# Minibinder variants against Clostridium flagellar assembly factor FliW

Target, FliW: MKVTFKKGLPGLDEYKDYEIQEIEGGEEFKLLQCNEKKELGLVIISPFQVEKEYEIKITDEIIKNLSITSPEDVLVYSTVTLNSDPKKITANLRAPILINVHTGLAEQLITENEKYKIKHPIFKG

Starting binder: SISLEEAIERLKEAYKNQDPSNKEVKEYKKFLEDPKKFIEKYGGDEEDAKFFISLGMIYFKLLNQ

This is the structural model for those sequences.
């Protein structure tokens, strides 16, 4: 699925065109691949897979920026920080990526809910 | 969804194409030797093992870019 970040991702502002790739056997995880820089790929997961009661408030600004017309049009992803120690693998639940599936427009936002952490453990052990 | 045993076999196949000197690949080698014992050492269960496998499949794709 093609994805466009009109403002880029924070810290990567010059890169706007990405693709979400599904990997055989990586079912819960996907790759957000930059089309402009081969080395730039982010591992992503649905925050609802990590925290089933995950909540997100979509502001009027985000609705306008992504041309959202219905809640069913929105995908939500969190970036994953890899580590060789499974207990140190984390998802950023504080800064979800929102995607309108019909427009391909996307933006990373900071959630208002302070209970969500940038380094939320995925491995529930 | 697939069984843990099927997921392990998929990871074994993907592992064959990886650089054995890579730090994370070495961790996946240790996992493949005894997956349940590896995950239990970190306090995990079968679903955590499947998550670790899924992440490994993505990670191996990234390493081969």
């Amino acid at each position: 699925m093609k994805v466009t970040f009109k403002k880029g991702l924070p810290g990567l502002d010059e890169y706007k065109d990405y693709e979400i790739q599904e990997i055989e056997g990586g079912e819960e995880f996907k790759l957000l691949q930059c089309n402009e820089k081969k080395e730039l790929g982010l591992v992503i997961i649905s925050p609802f897979q990590v925290e089933k009661e995950y909540e997100i408030k979509i502001t009027d600004e985000i609705i306008k920026n992504l041309s959202i017309t219905s809640p069913e049009d929105v995908l939500v992803y969190s970036t994953v920080t890899l580590n060789s120690d499974p207990k140190k693998i984390t998802a950023n639940l504080r800064a979800p990526i929102l995607i309108n599936v019909h427009t391909g427009l996307a933006e990373q936002l900071i959630t208002e809910n302070e209970k969500y952490k940038i380094k939320h453990p995925i491995f529930k052990g | 969804s697939i069984s843990l045993e099927e997921a392990i076999e998929r990871l074994k196949e993907a592992y064959k194409n990886q650089d054995p000197s890579n730090k994370e690949v070495k961790e996946y080698k240790k996992f493949l030797e005894d997956p349940k014992k590896f995950i239990e050492k970190y306090g995990g269960d079968e679903e955590d093992a499947k998550f670790f496998i899924s992440l490994g499949m993505i990670y191996f794709k990234l390493l081969n870019q």

All structures and changes in binding described here are computed predictions, not measurements.

## Round 1

The replacements p.Glu24Asn + p.Phe38Leu + p.Phe51Ile fall in binder helices 2, 3 and 4. The starting binder cannot be placed reliably on FliW, so its contacts are unknown. If they are introduced, the predicted verdict for binding is impairment. The variant cannot be placed either, leaving no contacts to explain this. The starting binder remains the parent sequence, meaning the best design so far.

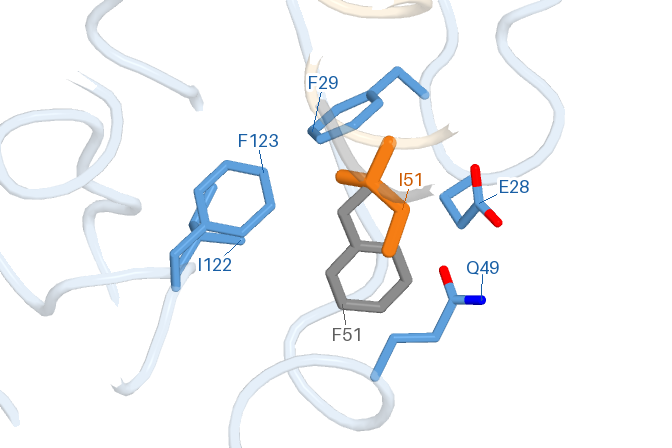
Binder p.Phe51Ile, with the old side chain gray, the new one orange and target residues, including Glu28, Phe29 and Phe123, blue. Dashes in these pictures mark polar contacts in a single prediction; a bond that most other predictions lack is treated as absent in the text.

## Round 2

The set p.Phe51Arg + p.Tyr59Val + p.Leu62Lys alters helix 4, where the old contacts are again unknown. Next to the parent sequence, this variant is predicted to bind far better, and all three replacements are carried forward.

Binder Arg51 forms a salt bridge with target Glu28, lies against Phe29, Ile122 and Phe123, and hydrogen-bonds to the backbone of Gln49 and Ile122. Val59 meets target Leu82, while Lys62 touches target Leu31 and bonds to the Gly41 backbone. Long basic side chains plausibly anchor the helix by combining nonpolar contact with polar tips, though no single replacement can be credited.

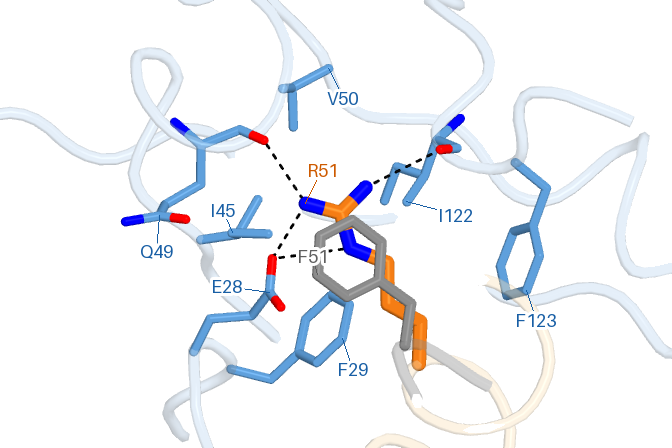
Binder p.Phe51Arg with target Glu28, Phe29, Gln49, Ile122 and Phe123.

## Round 3

Here p.Arg10His + p.Phe38Leu + p.Val59Tyr is examined. The old residues, in helices 1, 3 and 4, touch target Gly25, Pro86 and Leu82, respectively. Predicted binding is greatly diminished, and the set is dropped. None of the new residues keeps a steady contact, although binder Lys62 gains hydrogen bonds to target Gln33 and the Lys38 backbone. Tyrosine may be too bulky for valine's place.

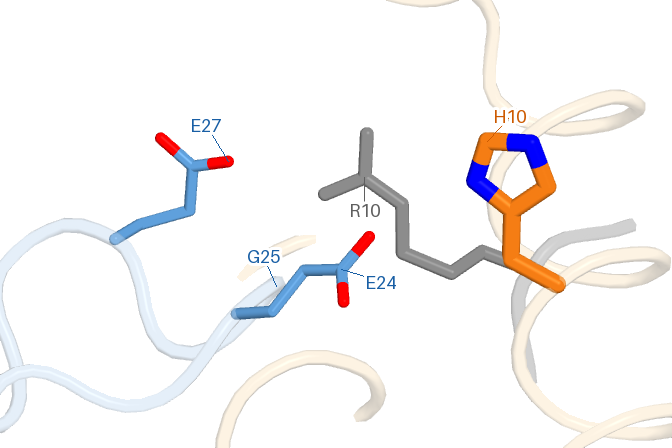
Binder p.Arg10His with target Glu24, Gly25 and Glu27.

## Round 4

In helix 4, p.Leu55Ile + p.Lys61Ile + p.Lys62Tyr replaces a leucine resting on target Phe29, Leu82 and Ile89, a lysine on target Ile23, and the lysine at target Leu31 and Gly41. Introduced into this binder, the set is a large predicted setback and is discarded.

Ile55 loses target Leu82, Ile61 only grazes target Ile23, and Tyr62 shifts to target Val43 and Leu82 without the backbone hydrogen bond. Looser packing and the lost bond may both contribute.

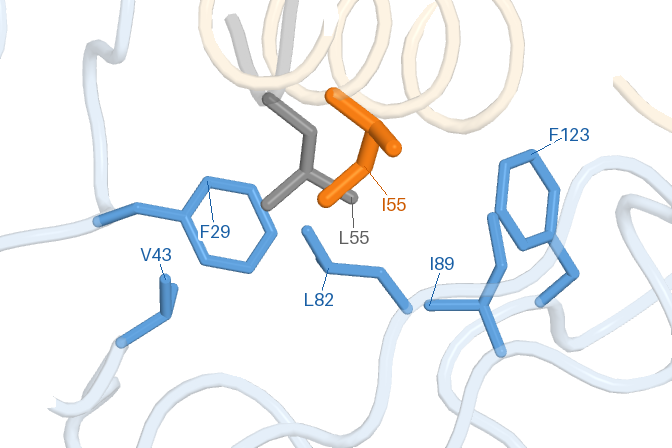
Binder p.Leu55Ile with target Phe29, Leu82 and Ile89.

## Round 5

The replacement p.Gly44Leu changes a loop glycine that just brushes target Gly125. It makes predicted binding stronger and joins the parent sequence. Leu44 rests on target Pro86, while binder Met57 gains target Ile23 and Arg51 loses target Phe29. Covering the nonpolar proline ring probably accounts for the gain.

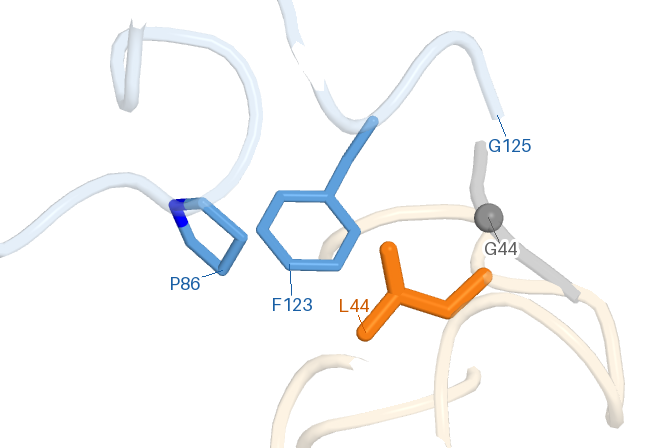
Binder p.Gly44Leu with target Pro86, Phe123 and Gly125.

## Round 6

The set p.Glu27Pro + p.Asp48Glu + p.Ile58Val spans helices 2 and 4. Binder Glu27 touches target Ser84, Asp48 meets target Phe123 and the Gly125 backbone, and Ile58 sits among target Phe29, Lys30, Leu31 and Val43. Under these replacements, the modelled interface becomes neither appreciably stronger nor weaker, so the parent sequence stays.

The packing partners persist, Glu48 bonds to the target's Lys124 backbone instead, and Val58 adds target Ile23 and Gly26. These look like roughly even trades.

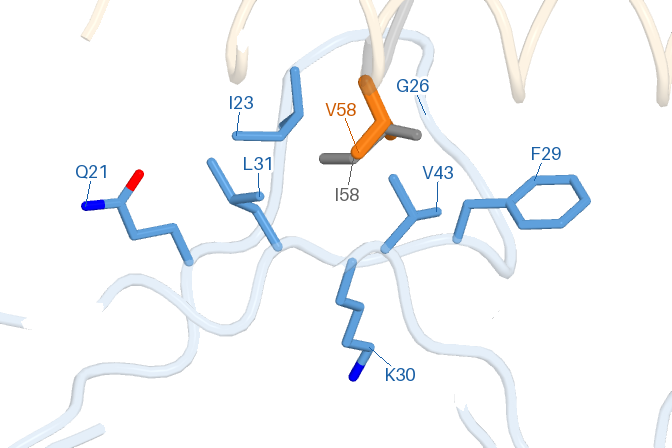
Binder p.Ile58Val with target Ile23, Phe29, Leu31 and Val43.

## Round 7

Before p.Tyr42His + p.Lys61Tyr + p.Gln65Asn, Tyr42 in helix 3 covers target Asp85 and Pro86, and Lys61 touches target Gln21 and Ile23. The terminal Gln65 bonds to target Gln21 and Lys38 and touches Leu31 and Gln33. If the set is introduced, the computed verdict is impairment, so it is not kept.

Tyr61 bonds to target Gln21 and touches Ile23 and Leu31, but His42 loses target Asp85, and Asn65 retains only its backbone bond to target Lys38. The smaller side chains may lack reach.

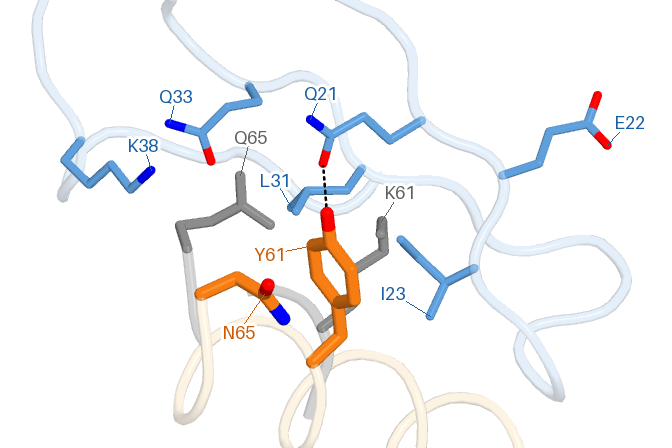
Binder p.Lys61Tyr + p.Gln65Asn with target Gln21, Ile23, Leu31 and Lys38.

## Round 8

The replacement p.Lys62Arg exchanges the helix 4 lysine that touches target Leu31 and Gly41 and bonds to the latter's backbone. Next to the parent sequence, the variant is predicted to bind about equally well and is not adopted. Arginine reproduces these contacts, suggesting that either long hydrogen-bond donor serves.

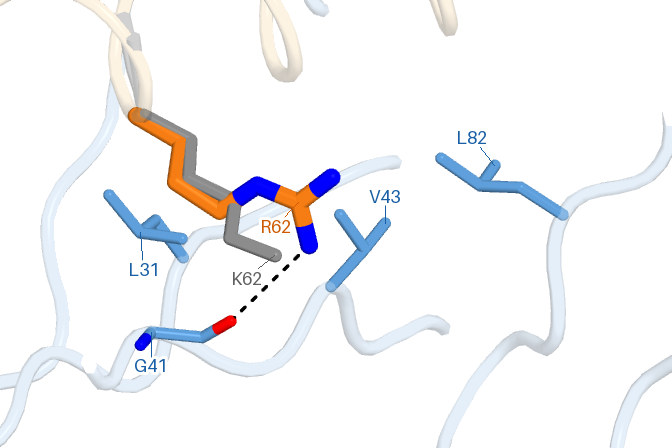
Binder p.Lys62Arg with target Leu31 and Gly41.

## Round 9

Here p.Ser54Lys is examined in helix 4, where serine bonds to the target's Gly25 backbone and touches Gly26, Glu27 and Phe29. Predicted binding is essentially unaffected, and serine stays. Lysine keeps the packing but trades the hydrogen bond for salt bridges with target Glu27 and Glu28. The cost of desolvating and ordering a flexible, charged side chain may cancel their benefit.

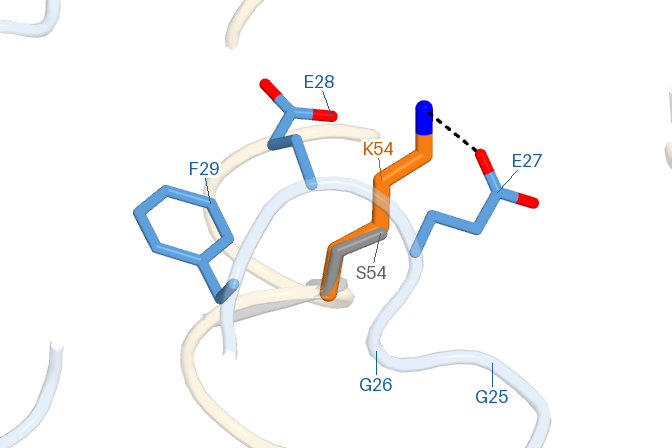
Binder p.Ser54Lys with target Gly25, Glu27 and Glu28.

## Round 10

The set p.Gly43Asn + p.Leu44Phe + p.Lys61Thr changes a loop glycine skimming target Gly125, the leucine on target Pro86 and the lysine on target Gln21 and Ile23. Introduced into this binder, it is a predicted setback and is left behind.

Asn43 remains peripheral, Phe44 adds target Phe123, and Thr61 loses target Gln21. Binder Phe52 also loses target Ile89, so rearranged packing may outweigh the added aromatic contact.

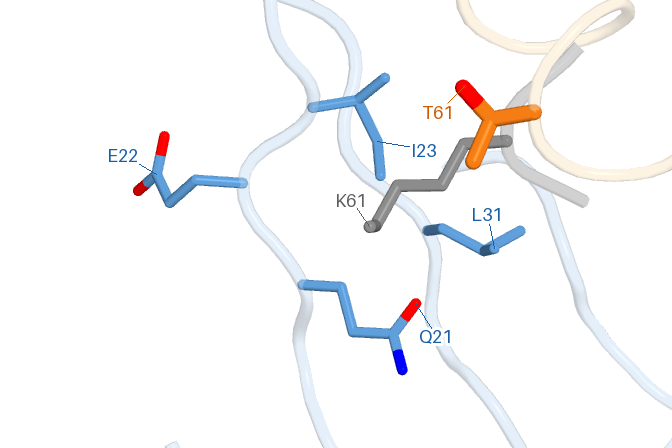
Binder p.Lys61Thr with target Gln21 and Ile23.

## Round 11

In p.Phe38His + p.Leu44Tyr + p.Ile58Val, the first two old residues touch target Pro86, and the third occupies the patch around target Phe29 and Leu31. The combination makes predicted binding weaker and is dropped.

His38 and Tyr44 still reach the proline, but their more polar rings may suit it less. Val58 exchanges target Lys30 for Ile23 and Gly26. Its tolerance in round 6 points tentatively to the other replacements.

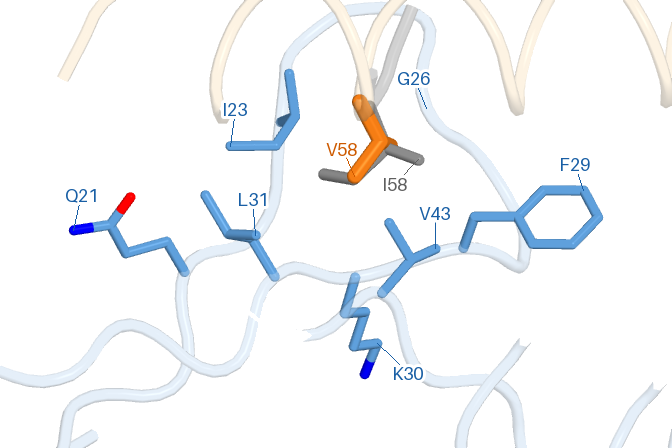
Binder p.Ile58Val with target Ile23, Gly26, Phe29 and Lys30.

## Round 12

In helix 1, p.Arg10Lys replaces an arginine that lies against target Glu24 and Gly25 and pairs with the glutamate's charge. Under this replacement, the interface is expected to stay about as strong, and arginine is retained. Lysine loses the packing but preserves the salt bridge, suggesting that the packing adds little.

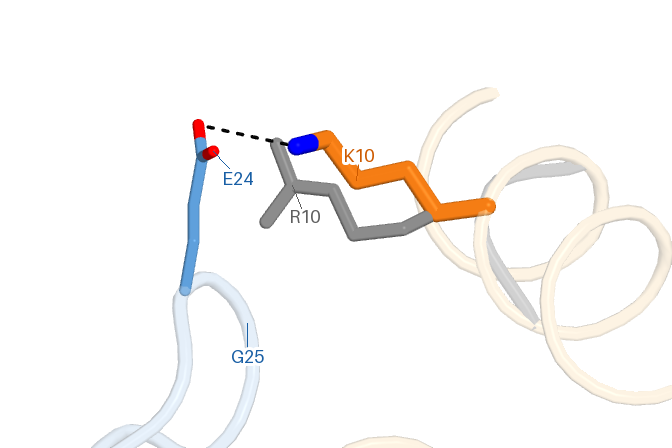
Binder p.Arg10Lys with target Glu24 and Gly25.

## Round 13

The set p.Arg10Lys + p.Tyr42Phe + p.Ile58Val alters residues touching target Glu24 and Gly25, Asp85 and Pro86, and the Phe29 patch, respectively. If it is introduced, the predicted verdict is essentially no change, and the parent sequence stands.

Phe42 keeps tyrosine's partners, and Val58 again adds target Ile23 and Gly26. Lys10 has no lasting contact this time, so both its salt bridge and the tyrosine hydroxyl appear dispensable.

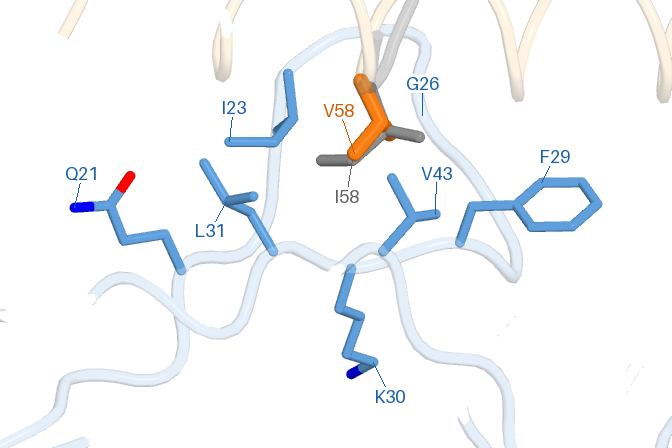
Binder p.Ile58Val with target Phe29, Lys30, Leu31 and Val43.

## Round 14

The replacement p.Phe52Gln changes a helix 4 residue nestled among target Pro86, Ile89 and Phe123. Next to the parent sequence, the variant is predicted to bind worse and is rejected. Gln52 keeps only target Phe123, and binder Met57 and Phe60 lose target Ile23. A polar amide probably fills this hydrophobic site less well than a ring.

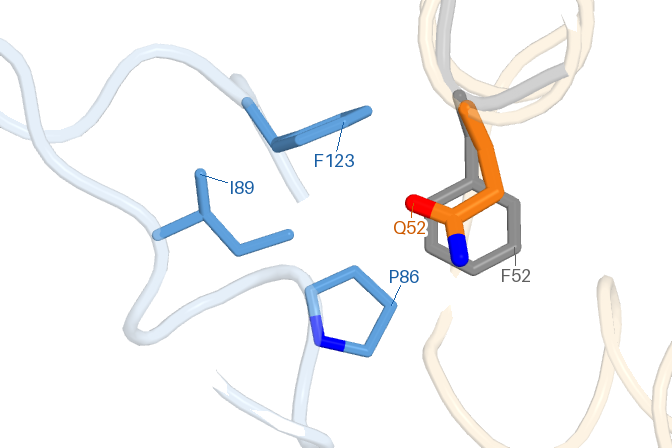
Binder p.Phe52Gln with target Pro86, Ile89 and Phe123.

## Round 15

Here p.Tyr42Phe + p.Arg51Lys + p.Ser54Pro is examined. Tyr42 covers target Asp85 and Pro86, Arg51 engages target Glu28 and Phe123, and Ser54 lies along the target's Gly25 to Phe29 loop. Computed binding is sharply diminished, and the set is discarded.

Phe42 keeps its contacts. Lys51 reaches target Phe29 and the Gln49 backbone but loses the salt bridge, while Pro54 loses target Phe29 and the Gly25 hydrogen bond. Either loss could matter, and proline may also distort helix 4.

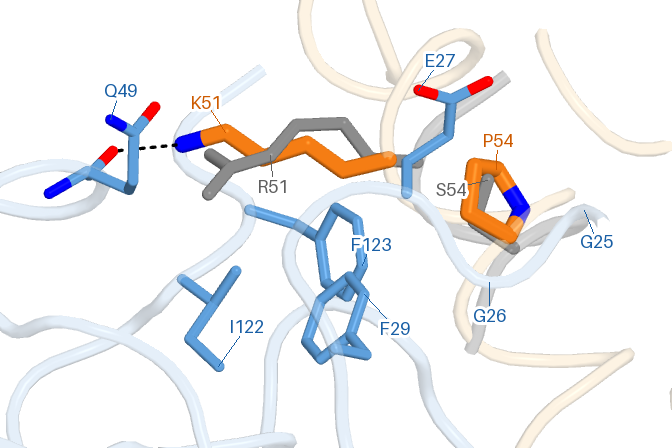
Binder p.Arg51Lys + p.Ser54Pro with target Gly25, Phe29, Gln49 and Phe123.

## Round 16

Before p.Leu44Phe + p.Leu55Lys + p.Gln65Tyr, Leu44 touches target Pro86, Leu55 sits among target Phe29, Leu82, Ile89 and Phe123, and Gln65 meets target Gln21, Leu31, Gln33 and Lys38. Introduced into this binder, the set is a severe predicted setback and is not kept. The variant has no dependable placement to supply new contacts. Putting a charge into the hydrophobic site of binder position 55 is a plausible cause.

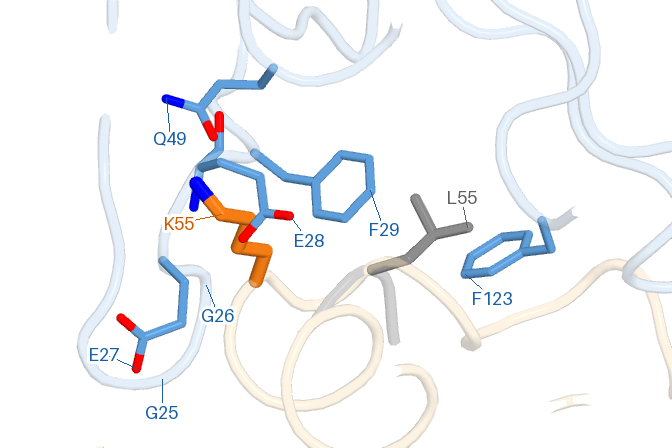
Binder p.Leu55Lys, overlaid on the parent sequence's pose, with target Glu28, Phe29 and Phe123.

## Round 17

The set p.Tyr42Glu + p.Arg51Glu + p.Leu55Tyr replaces the tyrosine on target Asp85 and Pro86, the arginine paired with target Glu28, and the leucine beside target Phe29 and Leu82. It makes predicted binding much weaker and is dropped. No reliable binding arrangement emerges. The glutamates may be repelled by the target's acidic residues, and tyrosine may crowd the leucine's site.

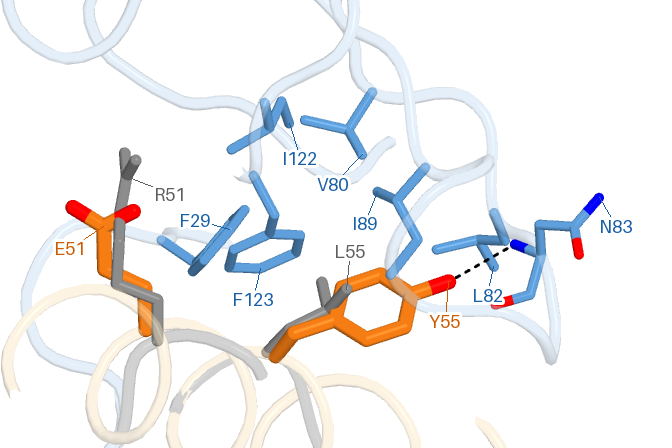
Binder p.Leu55Tyr + p.Arg51Glu with target Phe29, Leu82, Ile89 and Phe123.

## Round 18

In p.Asp48Glu + p.Arg51Ala + p.Phe52Asp, all three old helix 4 residues touch target Phe123, with further target partners including Gly125, Glu28 and Ile89, respectively. Under these replacements, the modelled interface becomes far weaker, and the parent sequence is retained. The variant cannot be positioned with confidence. Removing the salt bridge while placing an acid in a nonpolar site is a likely explanation.

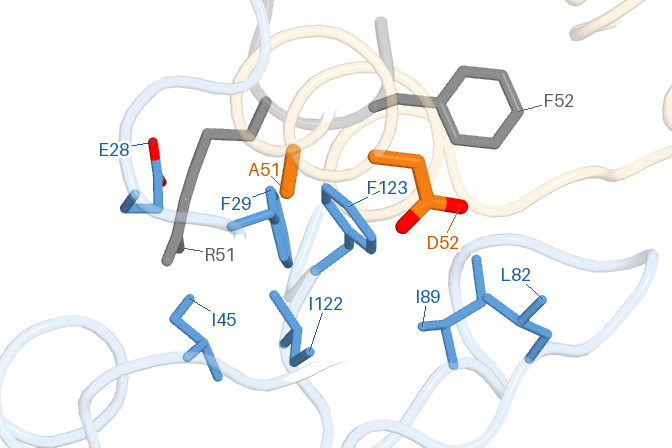
Binder p.Arg51Ala + p.Phe52Asp, overlaid on the parent sequence's pose, with target Glu28, Ile89 and Phe123.

## What the predictions favor

The best-ranked design is: SISLEEAIERLKEAYKNQDPSNKEVKEYKKFLEDPKKFIEKYGLDEEDAKRFISLGMIVFKKLNQ

It carries p.Gly44Leu + p.Phe51Arg + p.Tyr59Val + p.Leu62Lys, has a confidently modelled interface and is predicted to bind far better than the starting binder.

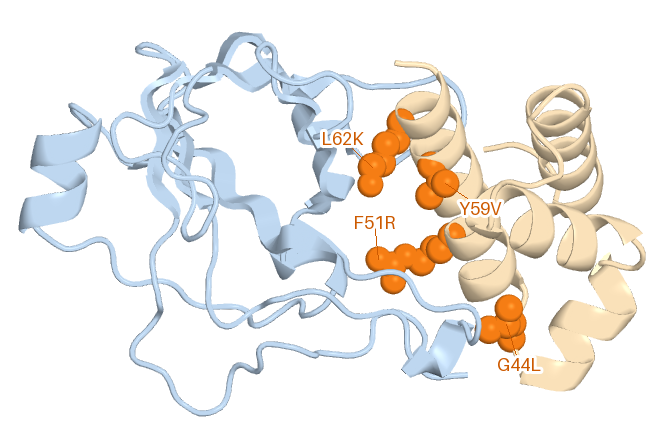
The whole final complex, with the target pale blue, the binder pale orange and side chains that differ from the start as orange spheres.

The predictions favor a hydrophobic face on binder helix 4. Phe52, Leu55, Ile58 and Val59 together cover target Phe29, Leu31, Val43, Leu82, Ile89 and Phe123, with valine also tolerated at binder position 58. Alongside them, binder Phe38, Leu44 and tyrosine or phenylalanine at 42 surround target Pro86. Long basic side chains flank the hydrophobic face: arginine at 51 for target Glu28, and lysine or arginine at 62 for the target's Gly41 backbone. Binder Lys61 and Gln65 extend the interface to target Gln21, whereas salt bridges from positions 10 and 54 appear to add little.

Single replacements support leucine over glycine at binder position 44 and phenylalanine over glutamine at 52. The other warnings come from combined replacements and are less certain. They argue against charge, beta-branching or extra bulk at 55, tyrosine at 59 or 62, proline at 54, acids facing target Glu28 or Asp85, and giving up the binder's Arg51.